# Reshaping a minibinder against a DUF302 protein

The target is a DUF302 domain-containing protein from the Terrabacteria group: MSNYAMKTILSGDLIEVRTRAVEALKAQGFGILSEIDVQKTLKEKLGLEYEPYLILGACNPNLARQALDTDRDIGLLLPCNVVLRQLEGEVEVSILDPEAMFSLTEEATRRQLEPLAQEARVRLSRALQTLEEAP

The starting design is an 86-residue helical minibinder: SAKEIIESLKARGLDDAAAFLEANPGVDYHQARYEFLLETREERKKAREEIQKKYADELSEAEISALYRRYVRREFRAYLKKKAAQ

Here is the predicted structure of the unmutated complex.
């Protein structure tokens, strides 16, 4: 399992899981700012057949603002991506671990970002648990 | 944090999983649950199909889903016990 992701597997199709994921993230203060339909993009650009695969850019505005106040370049590592990948009868949900996200920064910056990363991780973990409880 | 996950599990009535995490602080709950779900995909698919076949004429989809979730919870508890013994 990737050391930079928190993951789970949910019953349902991609559309159903996307709806549930968006609501669970919203309840934790994370709105969706971007959506990349990788399956569609790969088919249109390269003619490849890929499983349904969505990258959602989830953002908590207050945490993002504090991170940007700490390091303006941090925008290169934002937002927290959530990946939905279709399996047979199930969807794999992968949420970027915010603490792993900031491992690319220098130590002094990383120390300042740590409380923000911890808060983001707590909220994203709660969203993941909510998804695991619901049908 | 592990403490918050444990409190959430207790609030949801999943006391067995919460107790397991309290006794095994080195276990990452999300990782263990993900590994369980990945390893048991085919078994869980068969179990859901059997529940559906057995009860389709008697129970609602919501009731069938509840039986399936109970099955999954039981299996995950067993998985955690096996993992702790290693």
């Amino acid at each position: 399992m990737s050391n930079y992701a928190m993951k789970t597997i949910l019953s349902g199709d991609l559309i159903e899981v996307r709806t549930r994921a968006v609501e669970a993230l919203k309840a934790q203060g994370f709105g969706i700012l971007s959506e990349i339909d990788v399956q569609k993009t790969l088919k249109e650009k390269l003619g490849l057949e890929y499983e349904p695969y969505l990258i959602l850019g989830a953002c908590n505005p207050n945490l993002a603002r504090q991170a940007l106040d700490t390091d303006r370049d941090i925008g290169l590592l934002l937002p927290c991506n959530v990946v939905l990948r279709q399996l047979e009868g199930e969807v794999e949900v992968s949420i970027l671990d915010p603490e792993a996200m900031f491992s690319l920064t220098e130590e002094a910056t990383r120390r300042q970002l740590e409380p923000l990363a911890q808060e983001a991780r707590v909220r994203l973990s709660r969203a993941l648990q909510t998804l695991e409880e619901a049908p | 944090s592990a403490k918050e996950i444990i409190e959430s599990l207790k609030a949801r009535g999943l006391d067995d999983a919460a107790a397991f995490l309290e006794a095994n602080p080195g276990v990452d709950y999300h990782q263990a649950r993900y590994e369980f779900l990945l390893e048991t995909r085919e078994e869980r698919k068969k179990a859901r199909e059997e529940i559906q076949k057995k009860y389709a004429d008697e129970l609602s989809e919501a009731e069938i889903s509840a039986l399936y979730r109970r099955y999954v919870r039981r299996e995950f508890r067993a998985y955690l016990k096996k993992k702790a013994a290693q």

The site spans the target's strands, around Ile9 and the acidic Glu90 and Glu92, and its C-terminal helix, which runs past Val122, Ser125 and Gln129 into a tail of Glu133, Ala134 and Pro135. The binder starts with helix 3 lying across both regions and helix 1 beside the target's helix. All structures and outcomes here are computed predictions, untested by experiment.

## The charged flanks

With R12T+R33G, the mutant likely ranks below the starting design as a binder. The binder's Arg12 and Arg33 form salt bridges with the target's Glu133 and Glu132, respectively, and without them no reliable pose emerges. Lost charge pairing may be responsible, and glycine may also loosen helix 3. The starting sequence remains the working design.

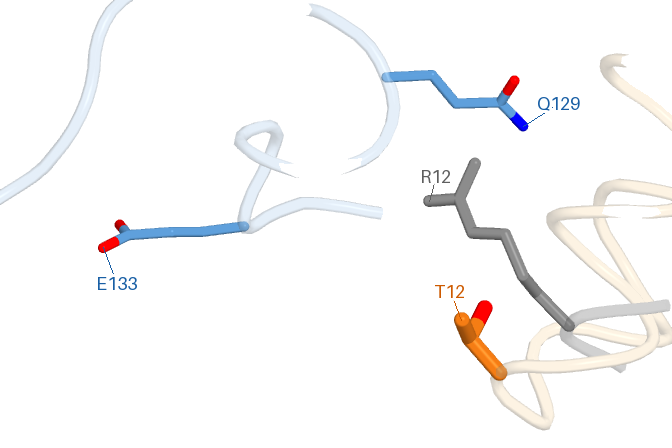
R12T near target Gln129 and Glu133, with the old side chain gray, the new one orange and target residues blue. These views use one predicted model apiece and draw its polar contacts as dashes; the discussion ignores those that don't recur across predictions.

The R41I+K45H mutant is predicted to bind worse and is dropped. In the working design, Arg41 rests against the target's Leu87, hydrogen-bonds to the Glu88 backbone and pairs with Glu90, while binder Lys45 pairs with Glu88. The mutant cannot be placed with confidence, plausibly because isoleucine and a mostly neutral histidine offer this acidic patch little.

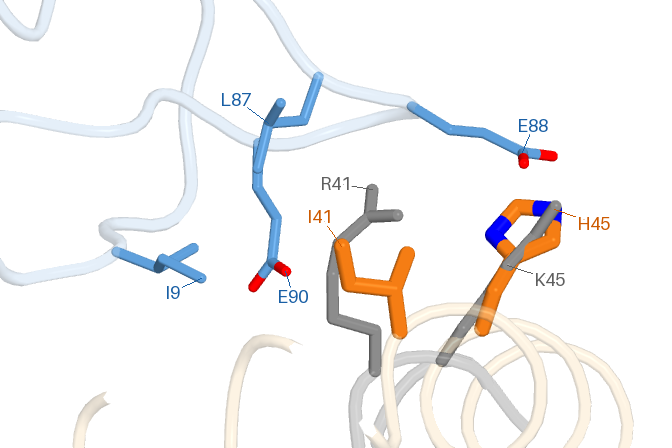
R41I+K45H beside target Ile9, Leu87, Glu88 and Glu90.

For R12F+A17I, the prediction is greatly enhanced binding. Binder Phe12 gives up arginine's salt bridge but lies against the target's Gln129, Thr130 and Glu133. The binder's Arg33 now pairs with Glu133, its Leu14 touches that same glutamate, and its Tyr29 hydrogen-bonds to target Glu132. Position 17 makes no lasting contact before or after, so the ring is the likelier contributor, though the edits are not separated. Both enter the working design.

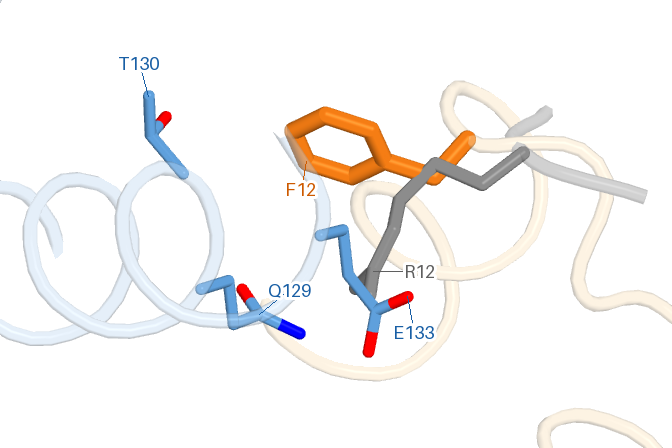
R12F beside target Gln129, Thr130 and Glu133.

The expected effect of R41N+R48T+R69V on binding is strongly unfavorable. The binder loses Arg41's network, Arg48's glancing contact with target Ser11, and Arg69's packing against target Pro135. No dependable pose remains, perhaps because three positive charges leave a surface that faces several glutamates.

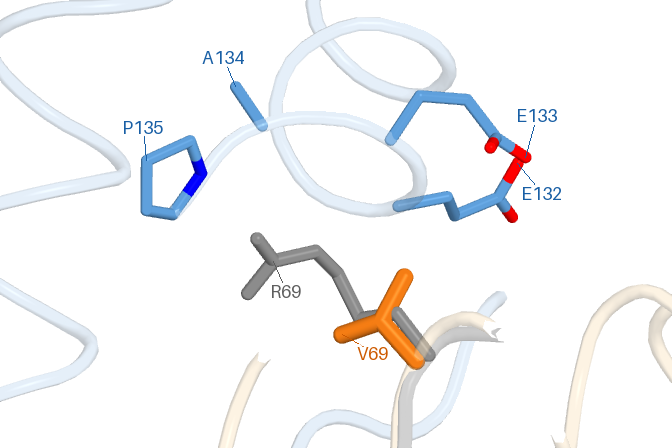
R69V, laid onto the working design's pose, near target Glu132 through Pro135.

## Along the target's helix and tail

With E4K+H30D, the binder likely ranks far below the working design. Before the edits, its Glu4 touches target Val122, and its His30 hydrogen-bonds to target Ser125 while nestling against Leu128. The mutant has no trustworthy pose. A carboxylate beside that leucine may be costly, and lysine may repel the target's Arg126.

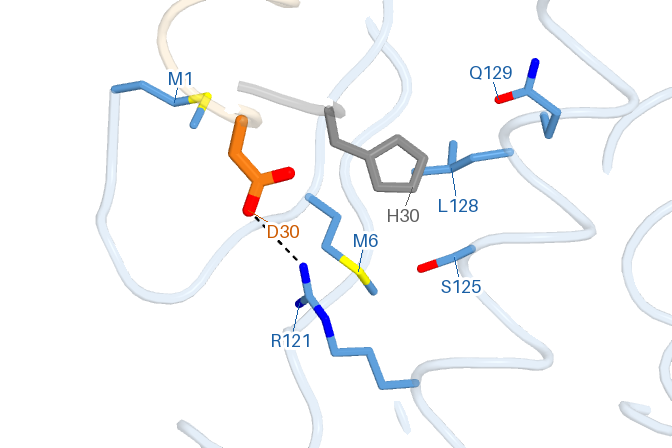
H30D among target Met6, Ser125, Leu128 and Gln129.

The E4D+I5V+S8T mutant is predicted to bind far better and becomes the working design. Binder Asp4 still meets target Val122. Val5 keeps the binder's backbone hydrogen bond to target Gln129 and adds packing there, while binder Thr8 trades serine's hydrogen bond to Gln129 for packing. Phe12 also reaches target Ala134. Together, these conservative edits may seat helix 1 more snugly.

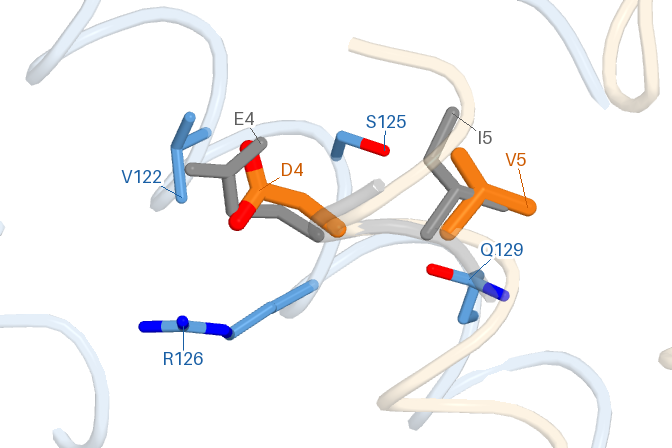
E4D+I5V beside target Val122, Ser125, Arg126 and Gln129.

For D4E+F12N, the prediction is sharply reduced binding. Binder position 4 touches target Val122 either way. Asn12 hydrogen-bonds to target Glu133 but lacks the ring's reach to Thr130 and Ala134, and the binder's Arg33 loses its salt bridge. A new hydrogen bond appears to be poor compensation for broad packing.

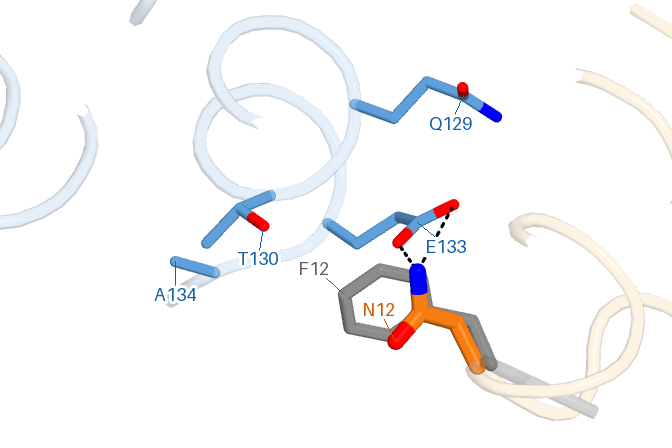
F12N beside target Thr130, Glu133 and Ala134.

The computed effect of L14A+K81E on binding is roughly neutral. Binder Ala14 only grazes target Glu133, where leucine made fuller contact, and position 81 has no steady partner in either form. The binder's Arg73 loses its hydrogen bond to the Glu133 backbone, while its Arg69 gains contact with that residue, possibly in compensation. Neither edit is kept.

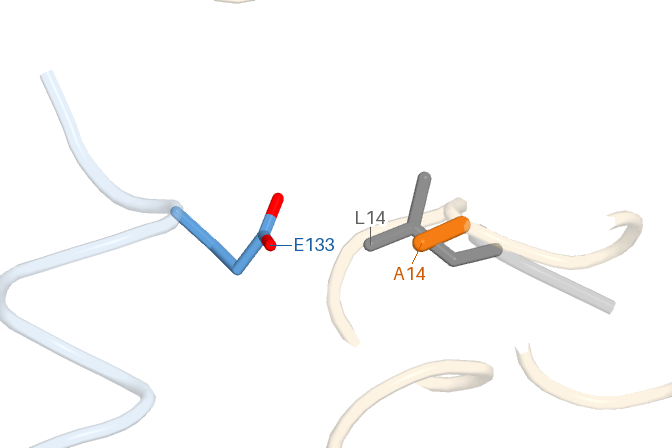
L14A beside target Glu133.

## The central face of helix 3

With H30S+R41K, the binder is expected to fall far below the working design. Its His30 fits against the target's Met6, Ser125 and Leu128, a space serine is probably too small to fill. Lysine retains Arg41's charge but lacks its flat, branched hydrogen-bonding group. Either edit could explain why no convincing complex emerges.

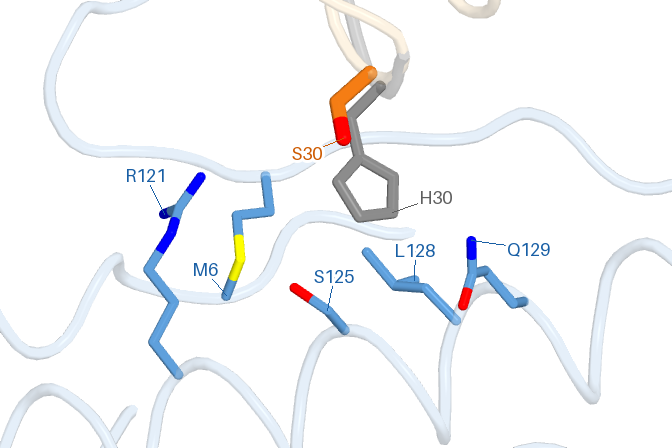
H30S among target Met6, Ser125 and Leu128.

The Y34E+L37I+R44F mutant is set aside, with much weaker predicted binding. Binder Tyr34 normally covers the target's Met1, Lys7, Thr8 and Ile9 and hydrogen-bonds to Glu92. Leu37 adjoins target Thr8 and Ile9, and Arg44 pairs with target Glu90. The mutant's pose is uncertain, plausibly because it strips away packing and brings negative charge toward Glu92.

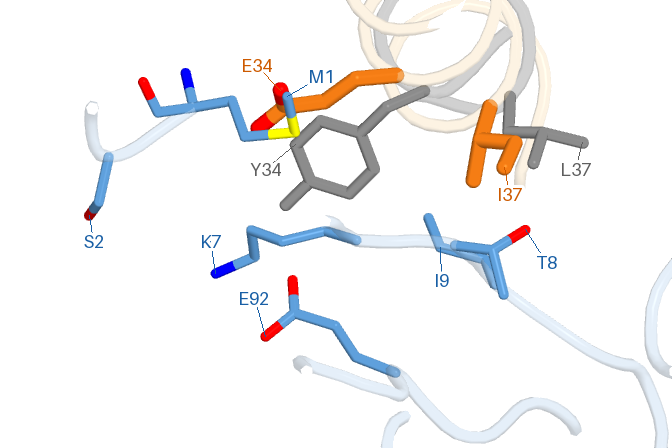
Y34E+L37I, laid onto the working design's pose, near target Met1, Thr8, Ile9 and Glu92.

For H30N+Q31D, the prediction is a large loss of binding. Binder Asn30 still touches target Met6 and finds a hydrogen bond to the Lys7 backbone, but lets go of Ser125 and Leu128. Asp31 keeps glutamine's contact with target Met1. Binder Val5 also loses its hold on target Gln129, suggesting a shifted fit that new contacts nearby do not repay.

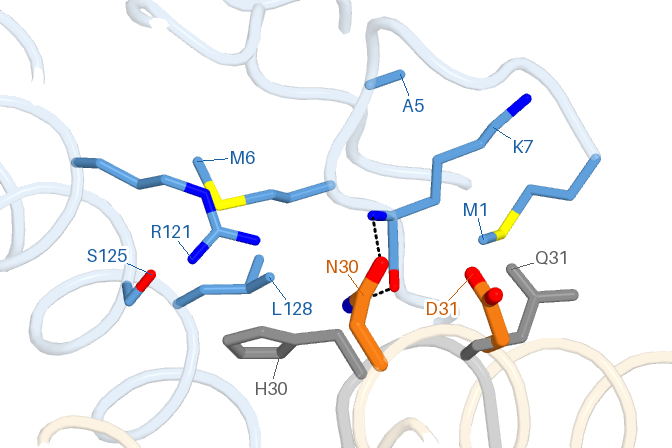
H30N+Q31D near target Met1, Met6, Lys7, Ser125 and Leu128.

The modelled effect of R33I+Y34L on binding is strongly unfavorable, and the pose is unresolved. Isoleucine cannot reproduce binder Arg33's salt bridge to target Glu133, nor leucine Tyr34's hydrogen bond to target Glu92. Hydrophobicity alone seems insufficient for this pair.

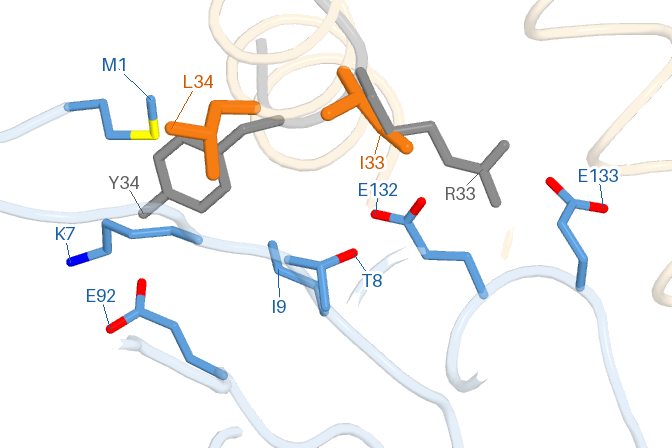
R33I+Y34L, laid onto the working design's pose, near target Ile9, Glu92, Glu132 and Glu133.

With R33Y+Y34H, the binder likely ranks far beneath the working design, again without a reliable pose. Histidine keeps a ring at binder position 34 but may be too short to span target Ile9 and Glu92. Position 33 loses its charge too, so the blame cannot be divided.

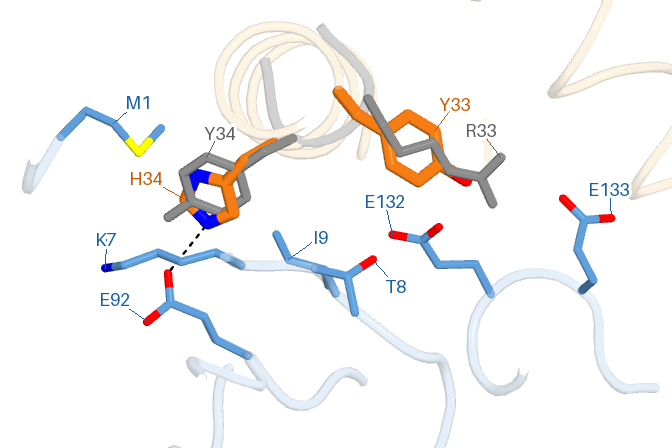
R33Y+Y34H near target Ile9, Glu92, Glu132 and Glu133.

## Around the target's Glu133 and Glu90

The F12D+R33K+R73K mutant is predicted to bind far worse and is discarded. Binder Lys33 preserves the salt bridge to target Glu133, but Asp12 and Lys73 merely brush that residue. The ring's packing is gone, as are Arg73's salt bridge and hydrogen bond. A new pairing of binder Asp4 with target Arg126 apparently cannot make up for them.

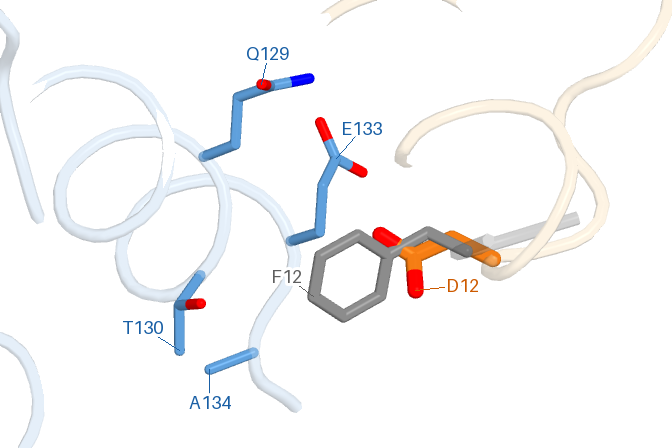
F12D beside target Thr130, Glu133 and Ala134.

For L38F+R48Q+R73E, the prediction is much poorer binding. Binder Phe38 meets target Ile9 as leucine does, but Gln48 loses arginine's hydrogen bond to target Ser11. Glu73 disengages from target Glu133, probably through like-charge repulsion, and the binder's Arg33 loses its bridge there as well.

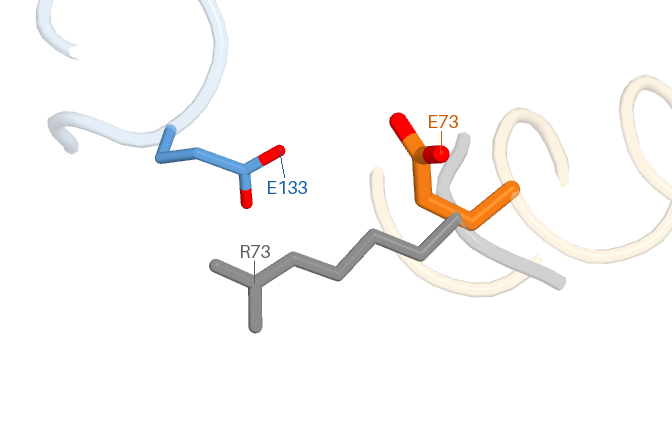
R73E near target Glu133.

The expected effect of L14F+R41K on binding is strongly unfavorable. Binder Phe14 maintains contact with target Glu133, whereas Lys41 scarcely reaches target Glu90 and misses Leu87 and Glu88. This suggests that arginine's shape matters beyond its charge, although the binder's Phe12 and Arg73 also lose some contact with the target's tail.

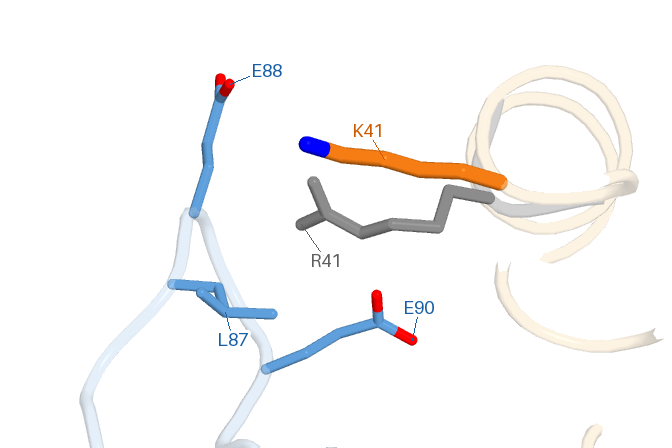
R41K beside target Leu87, Glu88 and Glu90.

With L14P+Y68L, the binder likely ranks far below the working design. Its Pro14 leaves target Glu133, Leu68 loses tyrosine's faint contact with target Ser11 and Glu90, and Arg41 slips off target Leu87. These modest losses do not fully explain the drop; the edits may also disturb the binder's own fold.

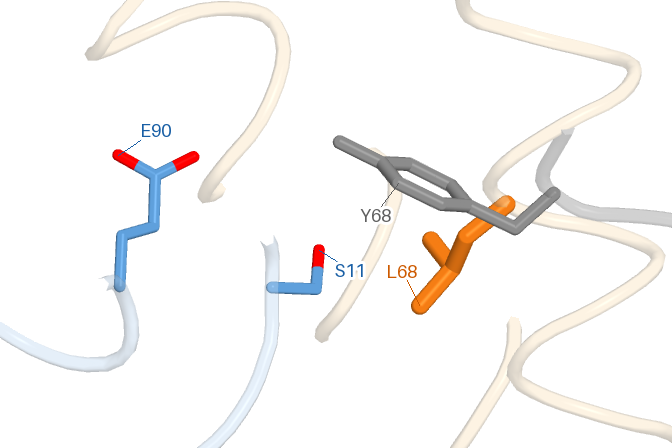
Y68L near target Ser11 and Glu90.

The V5A+F12E+R33I mutant is dropped, with far weaker predicted binding and no credible pose. The edits shrink the binder's side chain against target Gln129, replace the ring beside target Glu133 with a like charge, and remove a salt bridge to that glutamate. Each could contribute.

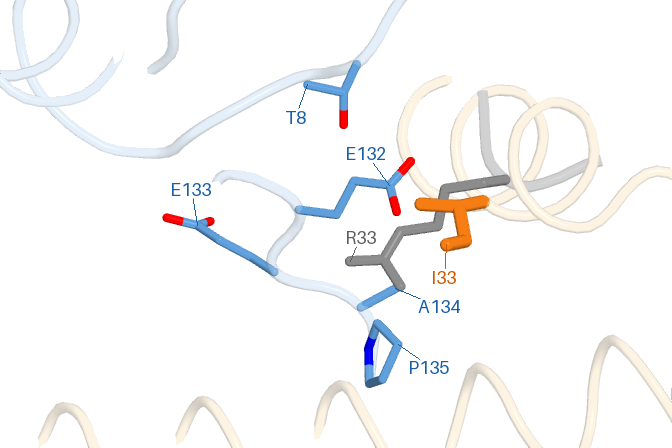
R33I near target Thr8, Glu132 and Glu133.

For F12A+L14A, the prediction is greatly reduced binding. Binder Ala12 reaches only target Glu133, Ala14 makes no stable contact, and the binder's Arg33 and Arg73 each lose a polar link to that glutamate. Since L14A is tolerated alongside K81E, removal of the ring is the likelier cause.

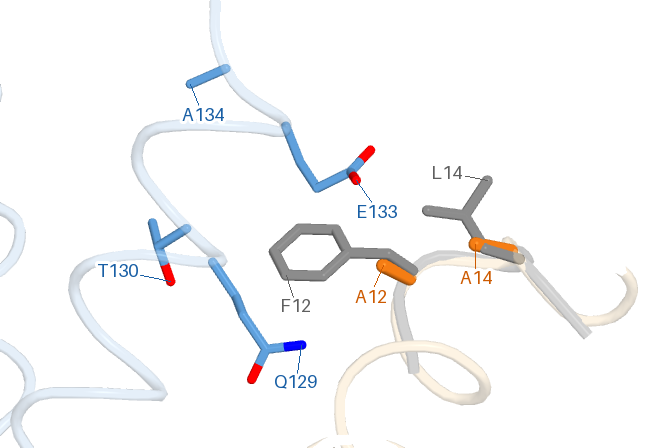
F12A+L14A near target Thr130, Glu133 and Ala134.

## The whole interface

The best design, predicted to bind far better than the start, carries E4D+I5V+S8T+R12F+A17I: SAKDVIETLKAFGLDDIAAFLEANPGVDYHQARYEFLLETREERKKAREEIQKKYADELSEAEISALYRRYVRREFRAYLKKKAAQ

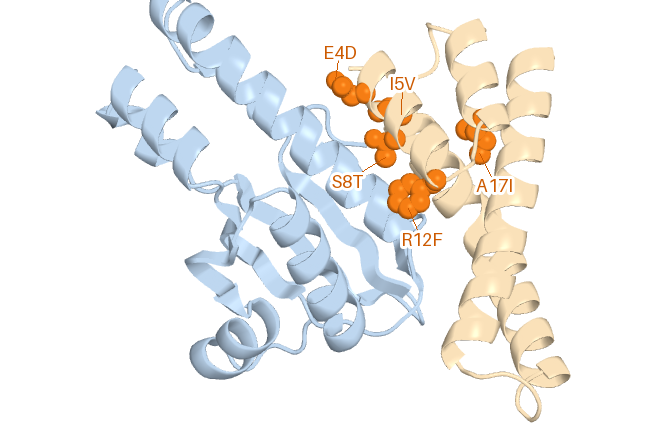
The final complex, with the target pale blue, the binder pale orange and side chains that differ from the start as orange spheres.

The predictions favor close packing along the target's last helix and tail. On the binder, that means an aromatic ring at position 12, supported by compact Asp4, Val5 and Thr8, whose benefit is seen only as a group. In the center, they favor the binder's His30 and Tyr34, rings that both pack and hydrogen-bond, with hydrophobic Leu37 and Leu38 covering target Ile9.

On the flanks, they favor positive charge: binder Arg33 and Arg73 toward target Glu133, and binder Arg41, Arg44 and Lys45 toward target Glu88 and Glu90. Because every mutant combines edits, these preferences remain inferences. They argue against small or polar replacements for the binder's Phe12, shrinking His30 or Tyr34, placing acids opposite the target's glutamates, and assuming that lysine can stand in for arginine at positions 41 and 73.